The target surface covered here is mostly helical, with strands and loops alongside, and mixes nonpolar side chains with polar and positively charged ones. It belongs to a winged helix-turn-helix transcriptional regulator from Chryseobacterium, and the sequence may be just one domain of that protein. All structures and binding effects below are computed predictions, not experimental measurements.

Target sequence: MKSNADNNNRLLISDAPCLDTLKATVRLLSGKWKLQIITFLLEKGRTRFMDIQRGVRGISCKVLSKELQQMEQDCIVVRMESDPKLTIVEYELTEHGCTLKLLLLHITRWGEQHNKIITTTNP

Starting design: SSEEEEEELQDFFFEYIAATSTNLSKDKGMSDEEIRKYLEKELEKIEDPLERRVALETLEEFFDED

Backbone model:
Amino acid sequence: MKSNADNNNRLLISDAPCLDTLKATVRLLSGKWKLQIITFLLEKGRTRFMDIQRGVRGISCKVLSKELQQMEQDCIVVRMESDPKLTIVEYELTEHGCTLKLLLLHITRWGEQHNKIITTTNP
Amino acid sequence: SSEEEEEELQDFFFEYIAATSTNLSKDKGMSDEEIRKYLEKELEKIEDPLERRVALETLEEFFDED
Repeated sequence: MKSNADNNNRLLISDAPCLDTLKATVRLLSGKWKLQIITFLLEKGRTRFMDIQRGVRGISCKVLSKELQQMEQDCIVVRMESDPKLTIVEYELTEHGCTLKLLLLHITRWGEQHNKIITTTNP
Repeated sequence: SSEEEEEELQDFFFEYIAATSTNLSKDKGMSDEEIRKYLEKELEKIEDPLERRVALETLEEFFDED
């Protein structure tokens, strides 16, 4: 029943299918590292594994490898093996993954306003 | 310095292990334990003692999470 832009702004969380989709989407992006990796790739573009590891402070190589594999399975990231002899593997966001930019921008703006309210209320 | 050379060698092995692990998981459905054993066997074949030591230590560090 999504026929226009007004319907897109009326998320009915009480509906079980809408809530399930929201929960699945939150779970997809959840965890300590996925948003940091996505944000890094939005900024840097196509990047080598160890450069991502250094850019996402504190992540281990094993965890990064697992997170990238998961995001590849979820069609958020694409893996490119540019030179198998030199073991050069690079990652970038898919077109689908890049659409997360606007979502993350809105989340960030909401969080900035929230922080302003909390700081004013609980100095 | 030799510390910088070992760090660069370790970086190389981290990338190699990550890339190979991903390929083995995707292409052959191997578990982490199967991949670790496969890589241990392959890295033991390295002739240079320094490279072999760094490779095997890097493999242990890569899989020694949690």

The design is a 66-residue minibinder that meets the target mainly through its first helix, with help from its second and third. Each variant is made from, and compared with, the best design so far, called the incumbent.

Does changing the binder's phenylalanine 14 to methionine damage the interface?

Prediction: No, it likely benefits binding. Both side chains, in the first helix, rest against the target's Met50 and Cys61. Since the partners stay the same, flexible methionine may simply fit this nonpolar patch better than a rigid ring. The variant becomes the incumbent.

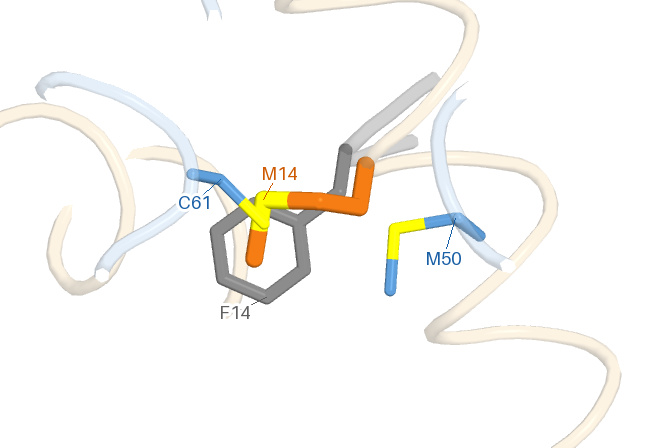
Phenylalanine 14 to methionine beside the target's Met50 and Cys61, with the old side chain gray, the new one orange and target residues blue. In every panel, a dashed line is a polar contact in that particular model; a bond that most other predictions lack is treated as absent in the text.

Does the alanine 19 to threonine variant retain, exceed or fall short of the incumbent's binding?

Prediction: It falls short. The backbone of Ala19, in the binder's first helix, hydrogen-bonds to the target's Arg79. With threonine, no reliable binding arrangement emerges. The branched side chain may be awkward in this setting, and alanine stays.

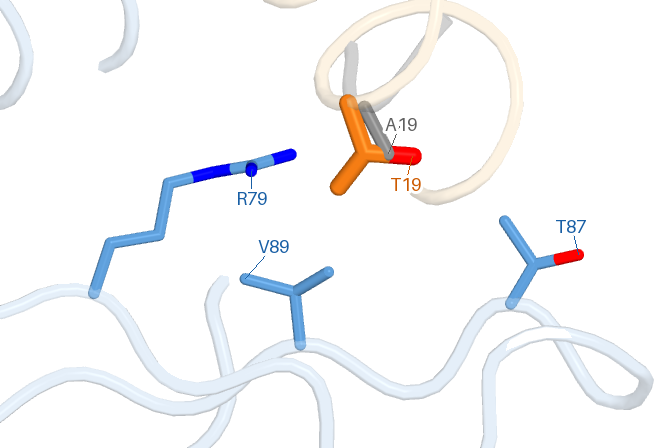
Alanine 19 to threonine, with the target's Arg79, Thr87 and Val89.

What consequence does methionine 14 to leucine have for binding?

Prediction: Binding becomes much weaker. The binder's Met14 lies against the target's Met50 and Cys61, whereas the leucine variant cannot be placed with confidence. Leucine is also nonpolar, but shorter and branched, so shape appears to matter here. Methionine stays.

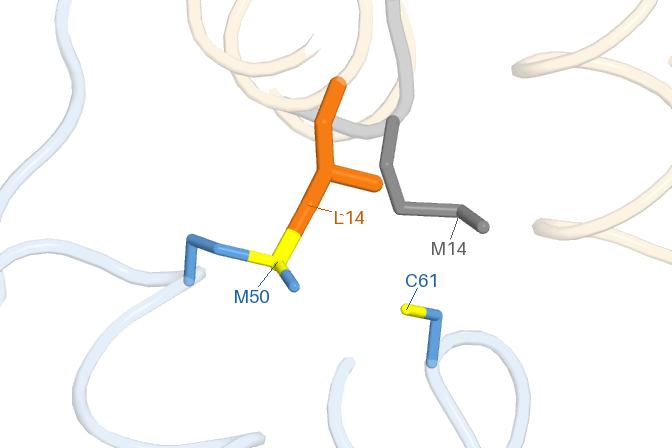
Methionine 14 to leucine, with the target's Met50 and Cys61.

If serine 25 to aspartate were the only difference from the incumbent, would binding remain the same?

Prediction: Yes, about the same. Ser25, in the binder's first helix, only grazes the target's Gln69, and aspartate grazes both Gln69 and Lys66. The new charge forms no salt bridge with that lysine, which may be why it adds little. The incumbent stands.

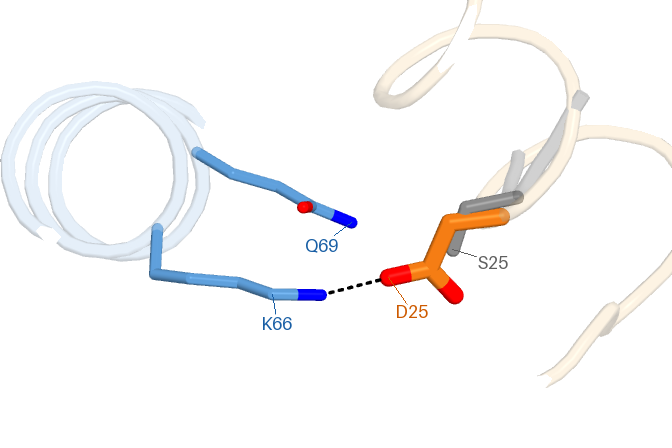
Serine 25 to aspartate, with the target's Lys66 and Gln69.

Does aspartate 11 to phenylalanine harm the interface?

Prediction: Yes, binding likely suffers. Asp11, in the binder's first helix, forms a salt bridge with the target's Arg54. Phenylalanine leans on the target's Met50 and Arg54 instead, and that packing apparently fails to make up for the charge pair. Aspartate stays.

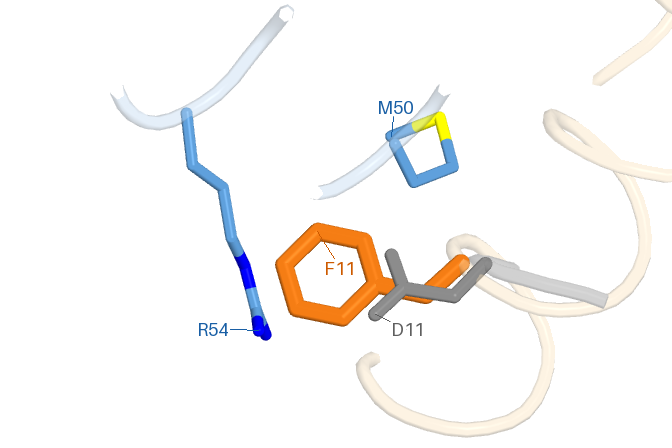
Aspartate 11 to phenylalanine, with the target's Met50 and Arg54.

Does a variant combining lysine 28 to leucine, phenylalanine 63 to leucine and glutamate 65 to glutamine retain, exceed or fall short of the incumbent's binding?

Prediction: It falls far short. In the incumbent, first-helix Lys28 has no steady contact with the target, while third-helix Phe63 and Glu65 just brush the target's Lys62. The variant has no dependable placement. These faint contacts do not explain the result, and no single substitution can be blamed. None is kept.

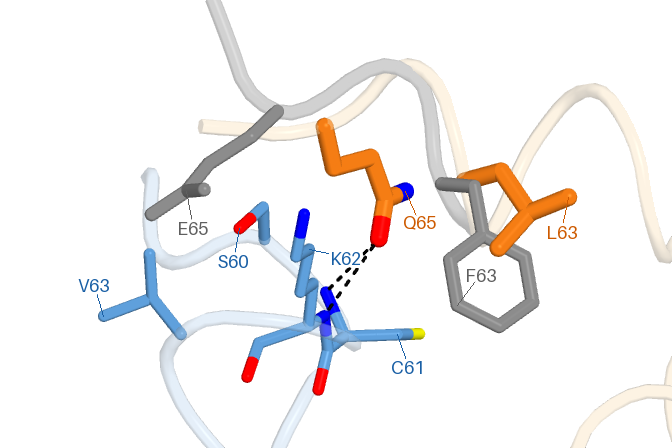
Glutamate 65 to glutamine and phenylalanine 63 to leucine, with the target's Ser60, Cys61, Lys62 and Val63.

What do alanine 19 to threonine, lysine 37 to alanine and glutamate 65 to glutamine together do to binding?

Prediction: Binding becomes much weaker. The binder's Ala19 has its backbone bond to the target's Arg79, second-helix Lys37 makes no lasting contact, and Glu65 skims the target's Lys62. The variant's position on the target is uncertain. Thr19 is unfavorable alone in this incumbent and may contribute, but the other two effects cannot be separated. The incumbent stands.

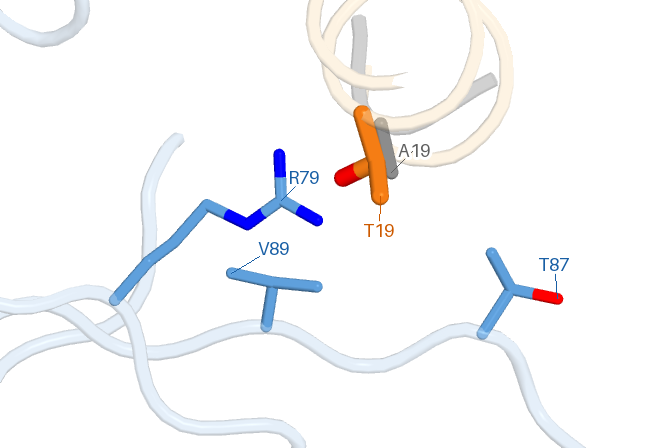
Alanine 19 to threonine, with the target's Arg79, Thr87 and Val89.

With aspartate 11 to proline as the only change, would binding stay the same?

Prediction: No, it would decrease. The salt bridge to the target's Arg54 gives way to glancing contact with its Met50 and Arg54. Proline can strain a helix, but the missing charge is what it shares with phenylalanine here, and is a plausible common cause. Aspartate stays.

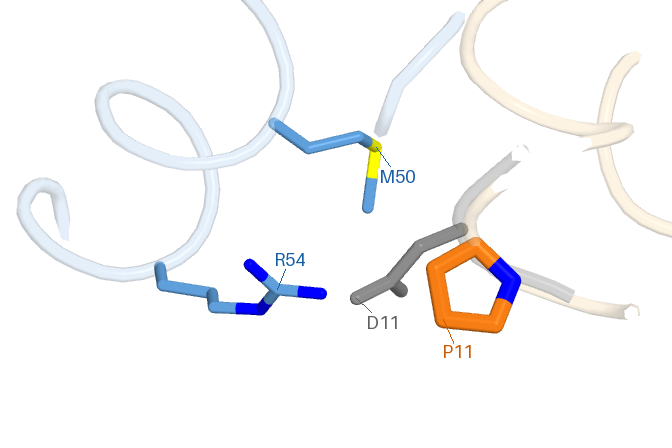
Aspartate 11 to proline, with the target's Met50 and Arg54.

Is phenylalanine 63 to glutamine damaging to the interface?

Prediction: Yes, binding likely suffers greatly. The binder's Phe63 has only marginal contact with the target's Lys62, yet the glutamine variant yields no trustworthy complex. The contacts do not account for this. The ring may support the binder's own fold, which would also fit the variant containing Leu63. Phenylalanine stays.

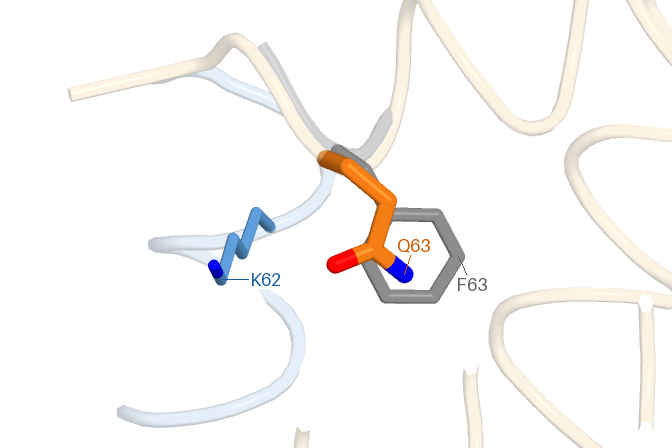
Phenylalanine 63 to glutamine, with the target's Lys62.

Does a variant with glutamate 8 to arginine, phenylalanine 12 to arginine and alanine 19 to threonine retain, exceed or fall short of the incumbent's binding?

Prediction: It exceeds it. All three lie in the binder's first helix. Position 8 has no steady contact before or after. Phe12 grazes the target's Leu86, and Arg12 grazes Leu86 and Thr87. Thr19 trades alanine's backbone bond to the target's Arg79 for light contact with Ser65, Arg79 and Tyr91.

The larger change is that the binder shifts on the target. Its Glu7 gains a salt bridge with the target's Arg54. Its Glu15 gives up a salt bridge with the target's Arg48 and packing against Met50, and settles against Phe49 and Val89. Its Asn23 loses a hydrogen bond to the target's Arg79. The gain may come from this reseating, and no one substitution can take the credit. All three enter the new incumbent, including the threonine that is unfavorable alone.

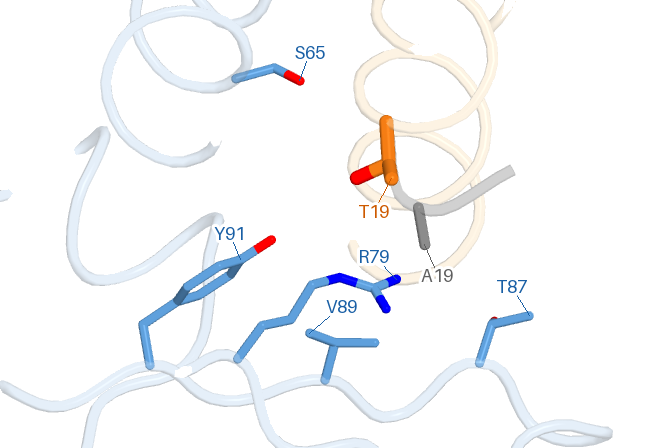
Alanine 19 to threonine, with the target's Ser65, Arg79, Thr87, Val89 and Tyr91.

How do aspartate 11 to glutamate, glutamate 15 to leucine and alanine 18 to serine together affect binding?

Prediction: Binding becomes much weaker. All three first-helix positions are closely engaged in the incumbent. Asp11 meets the target's Met50 and pairs with Arg54. Glu15 lies on the target's Phe49 and Val89, forms a salt bridge with Arg79 and hydrogen-bonds to Tyr91. Ala18 nestles against the target's Phe49 and Cys61, its backbone bonding to Ser65. The variant cannot be positioned reliably, and this comparison does not apportion the loss. None is kept.

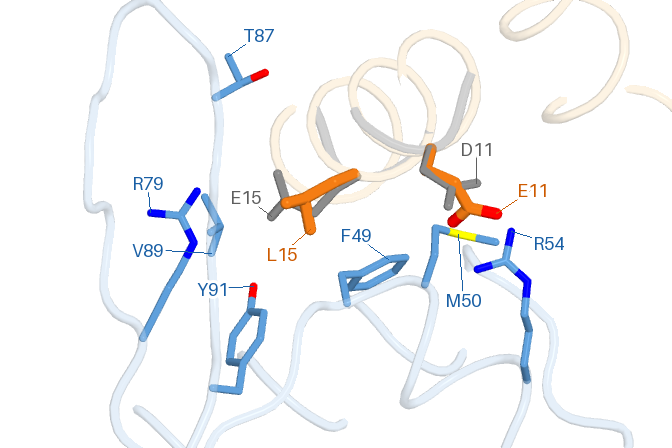
Glutamate 15 to leucine and aspartate 11 to glutamate, overlaid on the earlier design's pose, with the target's Phe49, Met50, Arg54, Arg79, Thr87, Val89 and Tyr91.

If aspartate 11 to tyrosine were the sole difference, would binding be unchanged?

Prediction: No, it would decrease sharply. The binder's Asp11 touches the target's Met50 and pairs with Arg54, while tyrosine leaves the binding arrangement unresolved. Like phenylalanine and proline, it lacks a negative charge, and its bulk may add to the cost. Aspartate stays.

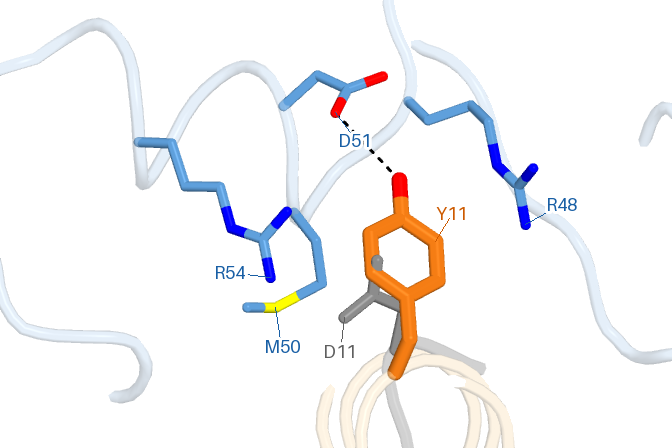
Aspartate 11 to tyrosine, with the target's Arg48, Met50, Asp51 and Arg54.

Does glutamate 15 to leucine, on its own, damage the interface?

Prediction: Yes, binding likely suffers badly, and no convincing complex emerges. Leucine might suit the target's nonpolar Phe49 and Val89, but it cannot reproduce glutamate's bonds to Arg79 and Tyr91. This substitution alone could therefore account for the loss in the earlier variant containing it. Glutamate stays.

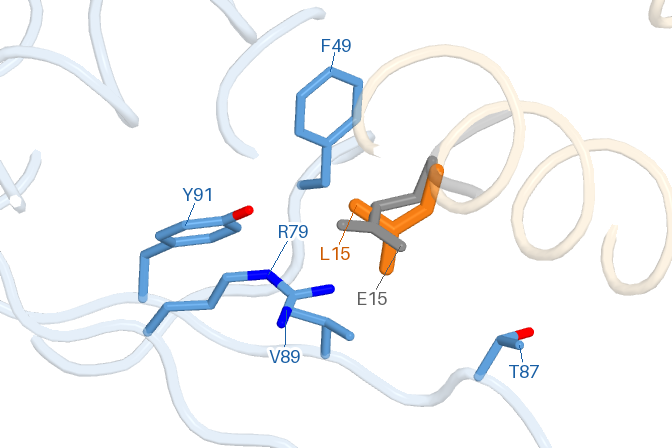
Glutamate 15 to leucine, overlaid on the earlier design's pose, with the target's Phe49, Arg79, Thr87, Val89 and Tyr91.

Does a variant with glutamate 7 to aspartate, threonine 19 to proline and glutamate 40 to lysine retain, exceed or fall short of the incumbent's binding?

Prediction: It falls far short. In the incumbent, Glu7 pairs with the target's Arg54, Thr19 skims the target's Ser65, Arg79 and Tyr91, and second-helix Glu40 has no steady partner on the target. The variant's placement is unreliable. A shorter acid or a mid-helix proline could each do harm, but neither is isolated here. The incumbent stands.

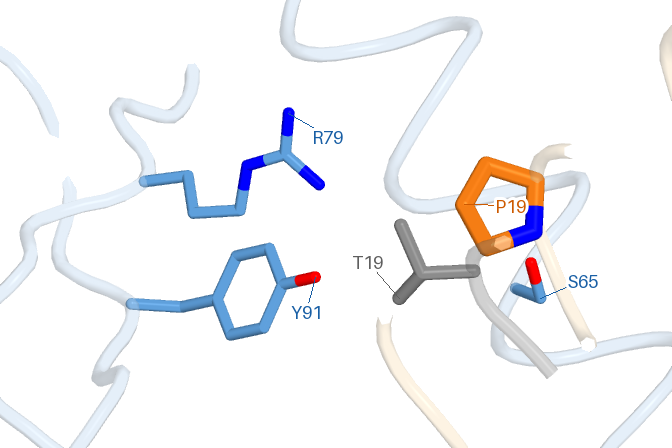
Threonine 19 to proline, with the target's Ser65, Arg79 and Tyr91.

What consequence does glutamate 15 to tryptophan have for binding?

Prediction: Binding becomes much weaker, with no well-defined complex. Tryptophan offers ample nonpolar surface to the target's Phe49 and Val89 but, like leucine, has no carboxylate for Arg79 and Tyr91. Together the two results suggest that this site needs the acid. Glutamate stays.

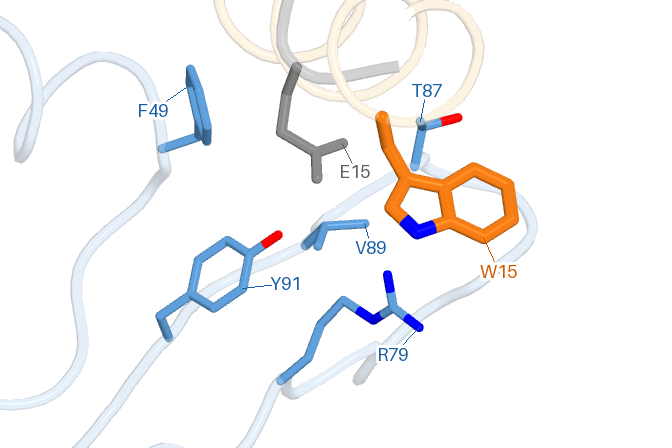
Glutamate 15 to tryptophan, with the target's Phe49, Arg79, Thr87, Val89 and Tyr91.

If glutamate 65 to glutamine were the only difference from the incumbent, would binding remain the same?

Prediction: No, it would increase greatly. The binder's Glu65 has no steady target contact in this incumbent. Gln65 sits against the target's Cys61 and hydrogen-bonds to its backbone. A neutral amide can donate a hydrogen bond and is easier to bury than a carboxylate, which may help secure the third helix. The earlier variants containing it carried other substitutions and predate the shift. This variant becomes the incumbent.

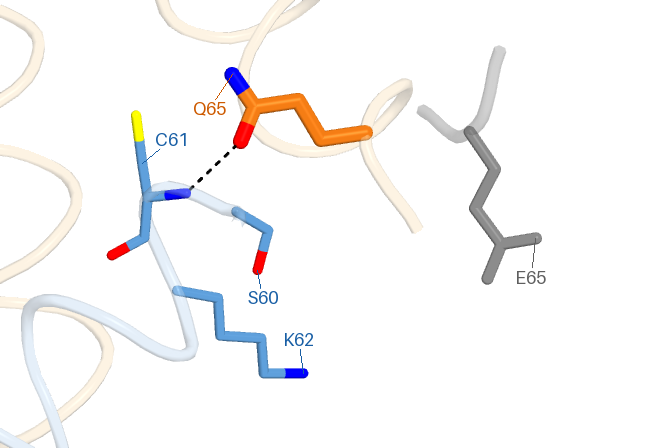
Glutamate 65 to glutamine, with the target's Ser60, Cys61 and Lys62.

Does threonine 22 to valine impair the interface?

Prediction: No, binding likely holds at about the same level. First-helix Thr22 hydrogen-bonds to the target's Ser65 and lies against Lys66 and Gln69. Valine, similar in shape but lacking the hydroxyl, keeps only Lys66. Elsewhere, the binder's Ala18 loses its bond to the target's Ser65, and its Asp11 exchanges the Arg54 salt bridge for contact with the target's Arg48 and a hydrogen bond to the Phe49 backbone. The binder's Arg8 also reaches the target's Ile88. Gains and losses seem to balance, and threonine stays.

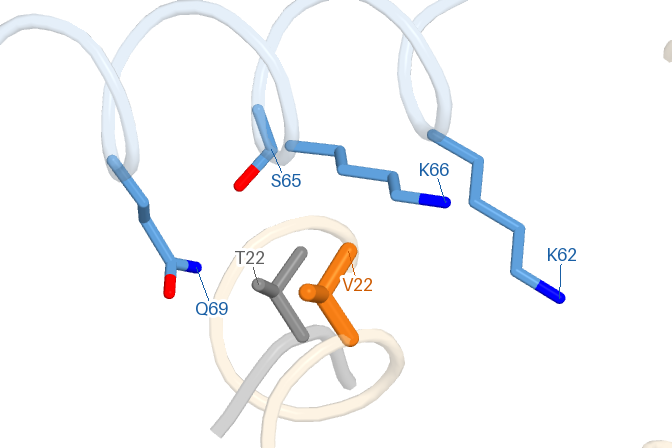
Threonine 22 to valine, with the target's Lys62, Ser65, Lys66 and Gln69.

Does the glutamate 7 to aspartate variant retain, exceed or fall short of the incumbent's binding?

Prediction: It falls far short. The binder's Glu7 forms a salt bridge with the target's Arg54, whereas Asp7 makes no steady contact. The charge is the same, so the missing methylene probably leaves it out of reach. The binder's distant Gln65 also loses its bond to the backbone of the target's Cys61. Glutamate stays.

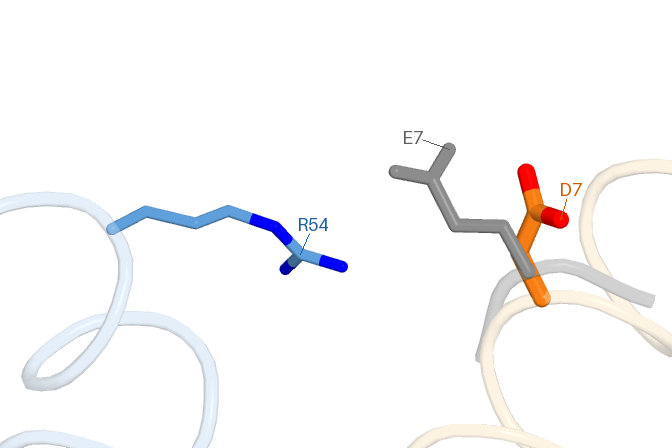
Glutamate 7 to aspartate, with the target's Arg54.

The best design overall carries glutamate 8 to arginine, phenylalanine 12 to arginine, phenylalanine 14 to methionine, alanine 19 to threonine and glutamate 65 to glutamine. It is predicted to bind far better than the starting design, with a confidently modelled interface.

Final design: SSEEEEERLQDRFMEYIATTSTNLSKDKGMSDEEIRKYLEKELEKIEDPLERRVALETLEEFFDQD

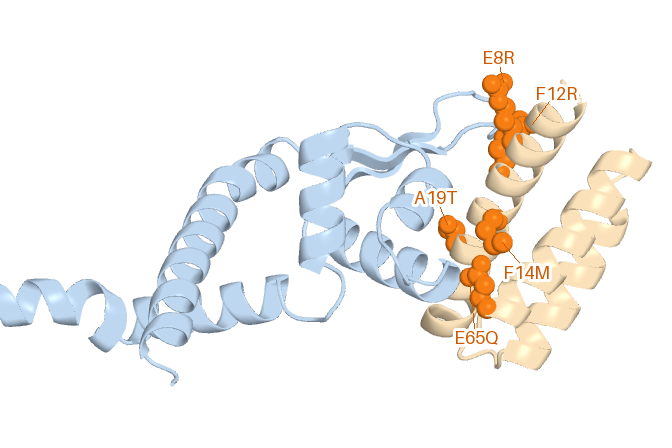
The whole final complex, with the target pale blue, the binder pale orange and the side chains that differ from the start as orange spheres.

The predictions favor a binder whose first helix places acids beside the target's arginines and well-fitted nonpolar groups over its Phe49, Met50 and Cys61. Binder position 7 needs the reach of glutamate to meet the target's Arg54, with aspartate at 11 alongside. Position 15 needs glutamate for the target's Arg79 and Tyr91. Methionine is preferred at 14 over phenylalanine or leucine, and neutral glutamine at 65 engages the target's Cys61.

Other modelled contacts support these, though their separate contributions are untested. The binder's small Ala18 fits against the target's Phe49 and Cys61, and its Phe62 covers the target's Cys61 and Lys62. Its Asp32 and Asp66 pair with that same lysine, and its Asn23 and Lys26 hydrogen-bond to the target's Gln69 and Gln73, respectively. Binder positions 22 and 25 tolerate the substitutions tried.

The predictions argue against shortening Glu7, replacing Asp11 or Glu15 with uncharged nonpolar or aromatic residues, and making Phe63 polar despite its slight contact. They favor Thr19 only in the company of Arg8 and Arg12, so each substitution is best judged within the design that carries it.